A phenylalanine on a loop of the target, an Ig-like domain-containing protein from Otophysi, meets framework and CDR side chains of the starting nanobody alike. The binder also covers neighboring strands rich in aromatic residues. All structures and binding outcomes described here come from computation, and none has been measured.

Target sequence: MKHLLRNLLSFTAVIICSGEESVEQPVRDVTRSEGTSVTLECTYETSSTQPNLFWYIQRSHDFPKYILRRNKYSAGDNGTEFHERMSSAVQSTSVPLSIQKLSVRDSAVYYCALSS

Starting nanobody: QVQLVESGGGLVQAGGSLRLSCAASGYTGNIDVIGWFRQAPGKEREGVAAMLLQVGRLLYADSVKGRFTISRDKGKNTVYLQMDSLKPEDTATYYCAAIERTRSGGQEEHWGQGTQVTVSS

The predicted pose of the binder on its target:
């Protein structure tokens, strides 16, 4: 059903918390047309001076796979699921993930996570 | 070369419990994700539970939430799947699988040979 998927992309988020730290990523089914863009939101709280923020993608019937890691003081790194149409940077309380030129392969569950 | 060896499968009555183990060895980089998949005859393989090791997060399929628990032994490269309140529909071959993040930054998938779990009613 490629025709149906061209007009509907779904994104789901999961809240990940640790003791004095939290990450909040609202659970939303986000629908976008192919070729458009999306920004997935993730907010966080931490007492760490050097937090690492992670994004993972999990496609149907697959492992969660690594997209990227970002922090405030370096470029971070990129996993094999990262592509040039993606961008993310750590802000004061958030680490949004932007994806340009959406394709059906971008339809997946996305996880935001925090590690100190 | 990474080796994943599952154990703990078997025959159990509905409502019973089993604990699967997965021993990992031979990796040169860091294991980024480790977890369990299952496949019943004539069905697609599906994810059951996973651990995101860099952040300590546990993920579960909706069908097993509240019944299955993934854990690891900090002193060993062993991951467990505790399966409680088993149902006949949990009957499948269970595979341990991992994603290794190599020193070059690549990701490699590794799979065990599987262990059979059969839940009789």
């Amino acid at each position: 059903m490629k025709h149906l998927l061209r007009n509907l992309l779904s994104f789901t988020a999961v809240i990940i918390c640790s003791g004095e730290e939290s990450v909040e990523q609202p659970v939303r089914d986000v629908t976008r047309s192919e070729g458009t863009s999306v920004t997935l939101e993730c907010t966080y709280e931490t007492s760490s001076t050097q937090p690492n923020l992670f994004w993972y993608i999990q496609r149907s019937h697959d492992f969660p796979k690594y997209i990227l890691r970002r922090n405030k003081y370096s470029a971070g790194d990129n996993g094999t699921e990262f592509h040039e149409r993606m961008s993310s940077a750590v802000q004061s309380t958030s680490v949004p993930l932007s994806i340009q030129k959406l394709s059906v392969r971008d339809s997946a569950v996305y996880y935001c996570a925090l590690s100190s | 070369q990474v080796q994943l060896v599952e154990s703990g499968g078997g025959l159990v009555q509905a409502g019973g419990s089993l604990r699967l183990s997965c021993a990992a060895s031979g990796y040169t980089g860091n294991i980024d994700v480790i977890g369990w998949f299952r496949q019943a005859p004539g069905k697609e393989r599906e994810g059951v539970a996973a651990m995101l090791l860099q952040v300590g997060r546990l993920l579960y399929a909706d069908s097993v939430k509240g019944r299955f628990t993934i854990s690891r032994d900090k002193g060993k490269n062993t991951v467990y799947l505790q399966m409680d309140s088993l149902k006949p529909e949990d009957t499948a071959t269970y595979y341990c699988a991992a994603i290794e993040r190599t020193r070059s930054g690549g990701q490699e998938e590794h799979w065990g040979q599987g262990t059979q779990v059969t839940v009789s009613s």

Numbering runs sequentially along each chain rather than following an antibody scheme. Mutations are always in the binder, and each variant is compared with the parent sequence, the best design up to that point.

## Lysine at position 59

The first variant has lysine in place of Leu59, a CDR2 residue resting against target Pro64 and Tyr111. Predicted affinity decreases sharply, and no reliable binding pose emerges. A charge is probably costly to bury against these rings.

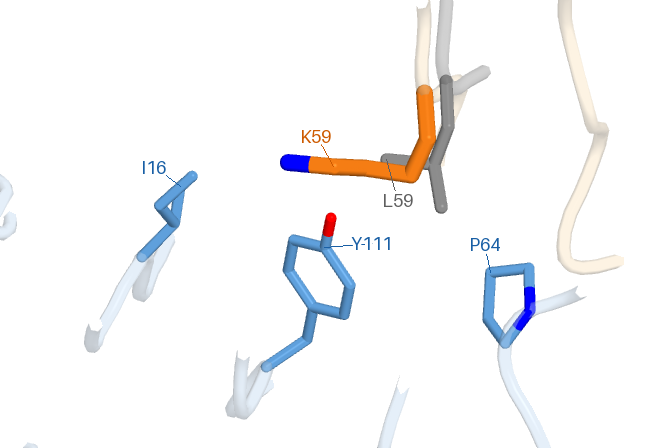
Lysine in place of Leu59 near target Ile16, Pro64 and Tyr111, with the old side chain gray, the new one orange and target residues blue. These views use one predicted model apiece and draw its polar contacts as dashes; only those that persist from model to model count as bonds in the text.

## Leucine at position 101

In CDR3, leucine stands in place of Arg101, which packs against and hydrogen-bonds to target Tyr66 and forms a salt bridge with target Asp77. Predicted affinity increases, and this becomes the parent sequence. Leucine keeps only the packing, while binder Asp32 and Gln54 gain contacts with target Tyr56. The salt bridge may not repay the cost of stripping water from the arginine.

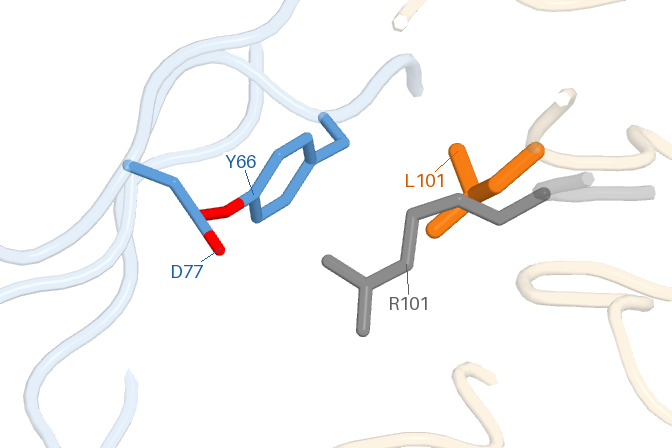
Leucine in place of Arg101, with target Tyr66 and Asp77.

## Valine at position 107

Gln107 of CDR3 lies against target Tyr66 and hydrogen-bonds to its backbone. With valine in its place, the variant scores below the parent sequence. Valine touches target Thr80 instead, and its inability to make the hydrogen bond is the likely cost.

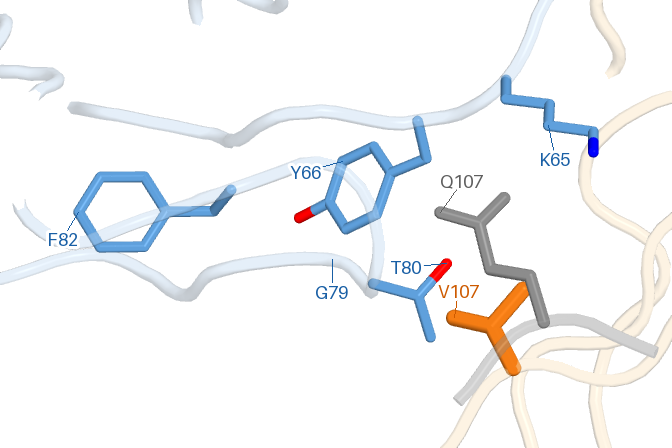
Valine in place of Gln107, near target Lys65, Tyr66 and Thr80.

## Tryptophan at position 35

This variant puts tryptophan in place of Gly35, a CDR1 residue that only grazes target Phe63. The mutation is predicted to destabilize the complex. The indole reaches target Asp62, Phe63 and Pro64, but binder Val33 loses Phe63 and Leu59 loses Pro64, suggesting that the bulk displaces existing packing.

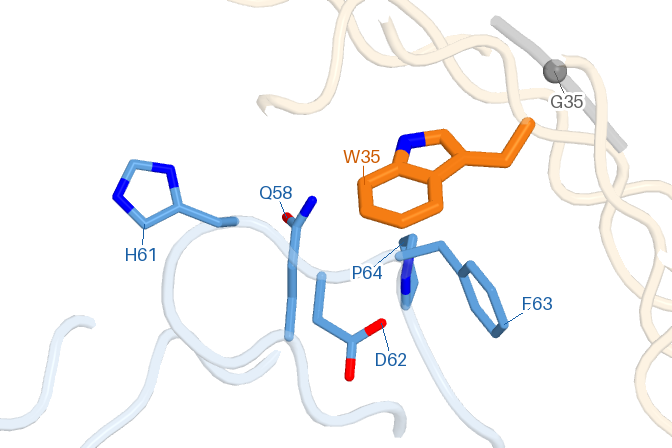
Tryptophan in place of Gly35, beside target Asp62, Phe63 and Pro64.

## Glutamate at position 97

Glutamate is introduced in place of Ala97, a CDR3 residue in contact with target Phe63. The change is computed to be strongly unfavorable, leaving no dependable model of the complex. A larger, charged group probably fits poorly against the ring.

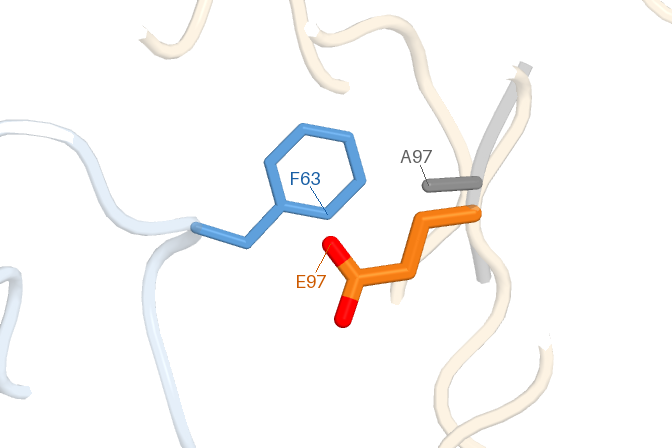
Glutamate in place of Ala97, with target Phe63.

## Leucine at position 33

Val33 in CDR1 also leans on target Phe63. Leucine in its place is predicted to diminish binding. It touches both Phe63 and Pro64, yet hydrogen bonds from binder Glu44 to target His61 and binder Gln54 to target Tyr56 disappear, perhaps because the longer side chain shifts the fit.

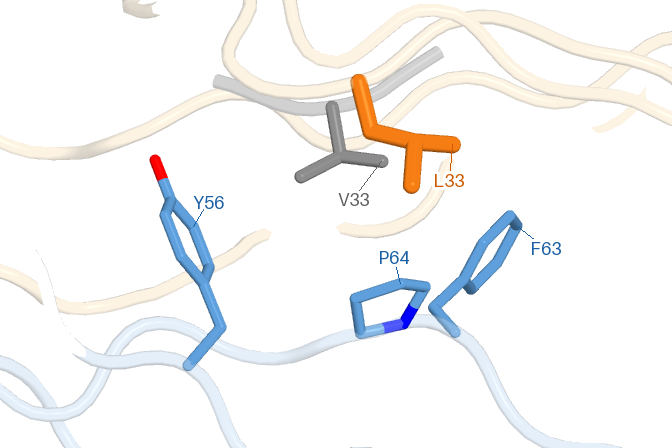
Leucine in place of Val33, near target Tyr56, Phe63 and Pro64.

## Leucine at position 55

With leucine in place of Val55, which sits in CDR2 against target Phe54 and Ala113, predicted affinity decreases. Leucine adds contact with target Tyr56, but the backbone hydrogen bond between binder Gln54 and target Ser115 is lost. The extra length may nudge the loop out of position.

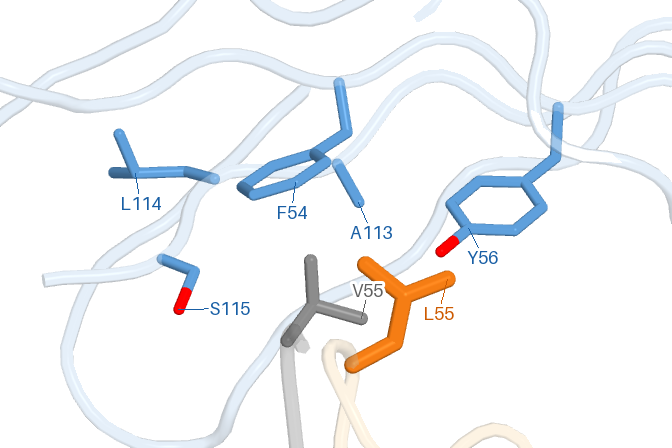
Leucine in place of Val55, near target Phe54, Tyr56, Ala113 and Ser115.

## Valine at position 52

Leu52 of CDR2 spans target Tyr56 and Pro64. The variant with valine in its place scores below the parent sequence. Valine retains Tyr56 but seems too short to reach Pro64, and binder Gln107 moves from target Tyr66 to Thr80.

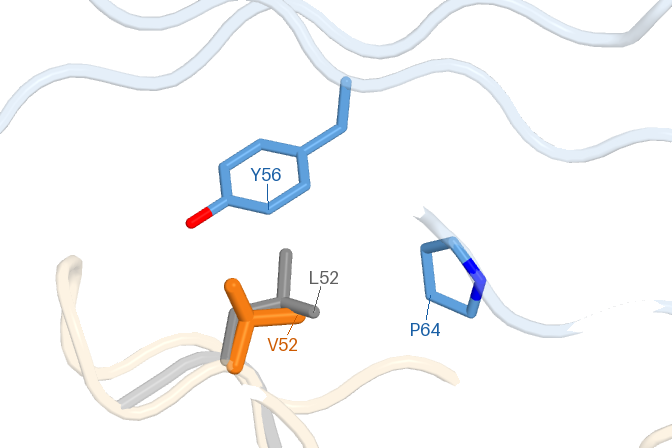
Valine in place of Leu52, with target Tyr56 and Pro64.

## Arginine at position 54

Next comes arginine in place of Gln54. This CDR2 glutamine contacts target Phe54, hydrogen-bonds to target Tyr56 and makes the backbone hydrogen bond with Ser115. The mutation is predicted to boost binding and is carried forward. Arginine gives up the Tyr56 bond, keeps the others and extends to target Tyr66, from which binder Leu101 withdraws. Its long chain and flat guanidinium group plausibly suit these aromatic rings.

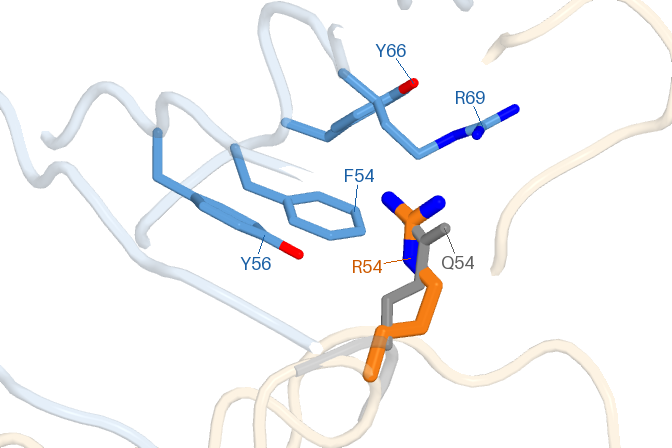
Arginine in place of Gln54, among target Phe54, Tyr56, Tyr66 and Arg69.

## Tryptophan at position 97

Tryptophan in place of Ala97, the CDR3 neighbor of target Phe63, scores far below the parent sequence. It still touches Phe63, but binder Val33 no longer does, and binder Arg45 and Gly105 lose hydrogen bonds to target His61 and Thr80, respectively. Taken with the glutamate result, this suggests a shortage of room.

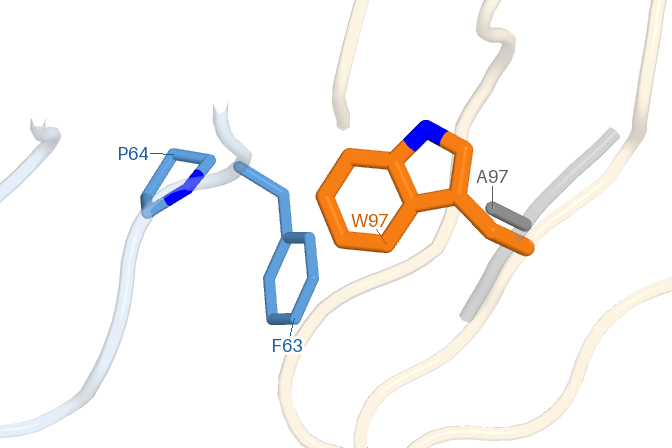
Tryptophan in place of Ala97, beside target Phe63 and Pro64.

## Glutamine at 101 and asparagine at 106

This CDR3 variant combines glutamine in place of Leu101 with asparagine in place of Gly106. The old residues only brush target Tyr66 and Thr80, respectively. Together the mutations are computed to be unfavorable. Neither new residue holds a steady contact, and binder Arg54 loses its bond to target Ser115. The loop may rearrange, but neither mutation can be singled out.

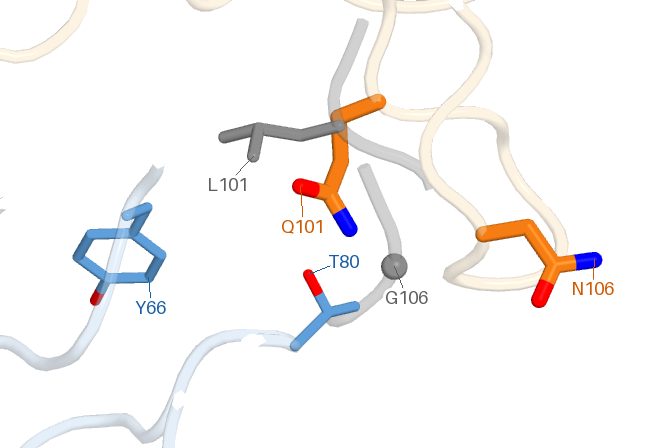
Glutamine in place of Leu101 and asparagine in place of Gly106, with target Tyr66 and Thr80.

## Arginine at position 109

Glu109 in CDR3 forms a salt bridge with target Lys65 while lying near the like charge of target Asp62. With arginine in its place, predicted affinity is essentially unchanged, and the parent sequence stands. Arginine pairs with Asp62 and lies near Lys65, so attraction and repulsion apparently trade places.

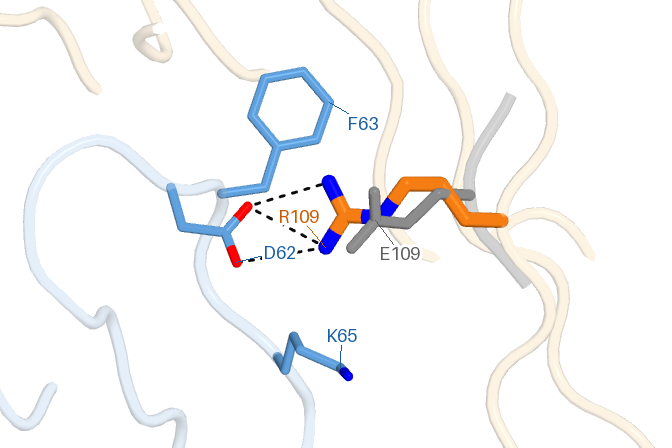
Arginine in place of Glu109, near target Asp62, Phe63 and Lys65.

## Serine at position 50

Serine in place of Ala50, a CDR2 residue now touching target Pro64, scores level with the parent sequence and is not retained. Serine makes the same contact, so a small hydroxyl group appears to be tolerated without benefit.

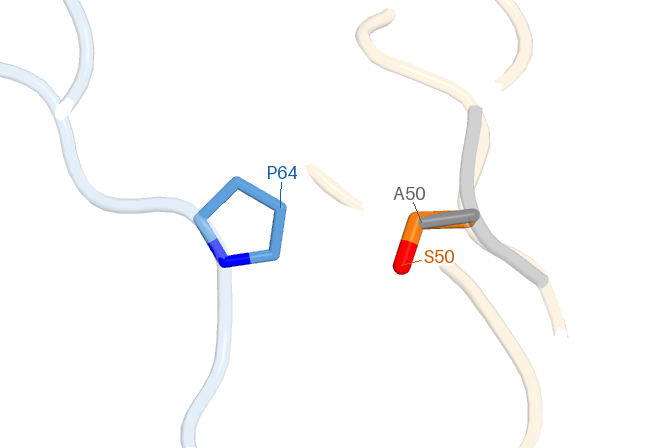
Serine in place of Ala50, with target Pro64.

## Leucine at position 35

Here leucine stands in place of Gly35, at the fringe of target Phe63. Predicted affinity decreases. Leucine meets the ring, but binder Val33 loses it, just as with tryptophan. Glycine probably leaves space that Phe63 needs.

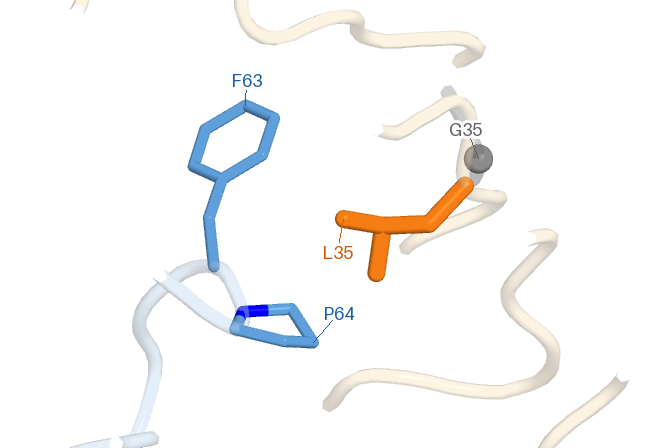
Leucine in place of Gly35, beside target Phe63 and Pro64.

## Valine at position 54

Binder Arg54 lies against target Phe54 and Tyr66 and makes the backbone hydrogen bond with Ser115. Valine in its place is predicted to destabilize the complex severely. Of those contacts, only Phe54 remains. A short, branched side chain presumably lacks the reach of arginine or glutamine and may distort the local backbone.

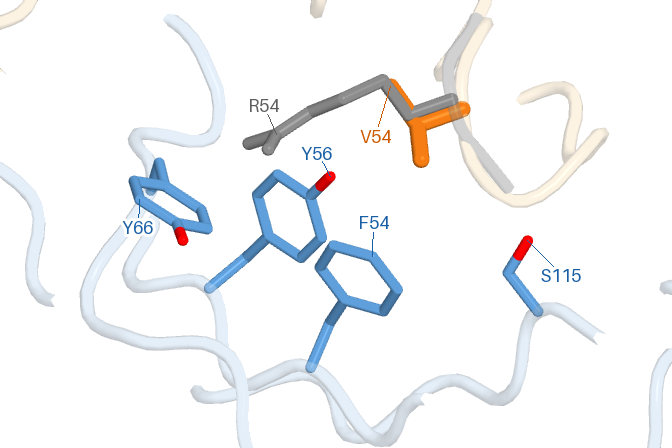
Valine in place of Arg54, near target Phe54, Tyr56, Tyr66 and Ser115.

## Methionine at 57 and arginine at 109

This variant has methionine in place of Arg57, a CDR2 residue touching target Val14 and Ile16, and arginine in place of Glu109, the salt-bridge partner of target Lys65. The pair is predicted to stabilize the complex, and both mutations are kept. Met57 settles against target Ile16 and Tyr111, while Arg109 again pairs with Asp62. Since Arg109 alone is neutral in the same parent sequence, the gain probably comes from matching methionine to a nonpolar patch, although Met57 is not tested by itself.

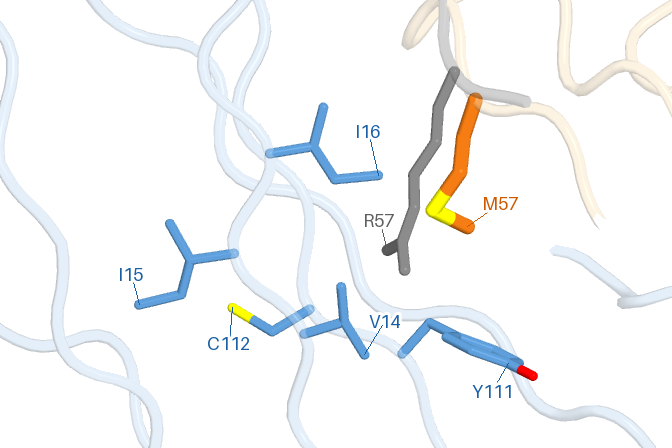
Methionine in place of Arg57, near target Val14, Ile16 and Tyr111.

## What the target asks of a binder

The best design carries Arg54, Met57, Leu101 and Arg109. It scores far above the starting nanobody, and its interface is modelled with confidence.

Final nanobody: QVQLVESGGGLVQAGGSLRLSCAASGYTGNIDVIGWFRQAPGKEREGVAAMLLRVGMLLYADSVKGRFTISRDKGKNTVYLQMDSLKPEDTATYYCAAIELTRSGGQERHWGQGTQVTVSS

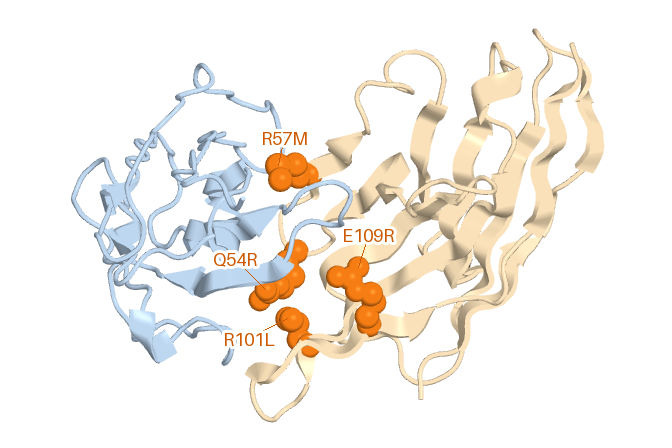
The whole final complex, with the target pale blue, the binder pale orange and side chains that differ from the start as orange spheres.

The predictions favor a snug, nonpolar pocket for target Phe63, lined by binder Val33, Phe37, Ala50, Ala97 and Ile99. Positions 35 and 97 do best staying small, and position 33 prefers valine to leucine. In CDR2, the preferred hydrophobic residues are leucine at 52 and 59 around target Pro64, valine at 55 against target Phe54 and Ala113, and probably methionine at 57 against target Ile16 and Tyr111.

Around target Tyr66, the predictions favor a long arginine at binder position 54, leucine over arginine at 101, and a glutamine at 107 that can hydrogen-bond to the target backbone. Position 109 accepts either charge. They disfavor charge at 59, added bulk around target Phe63, and shorter side chains at 52, 54 and 107. Extra contacts are no guarantee of higher predicted affinity when they come at the expense of existing ones.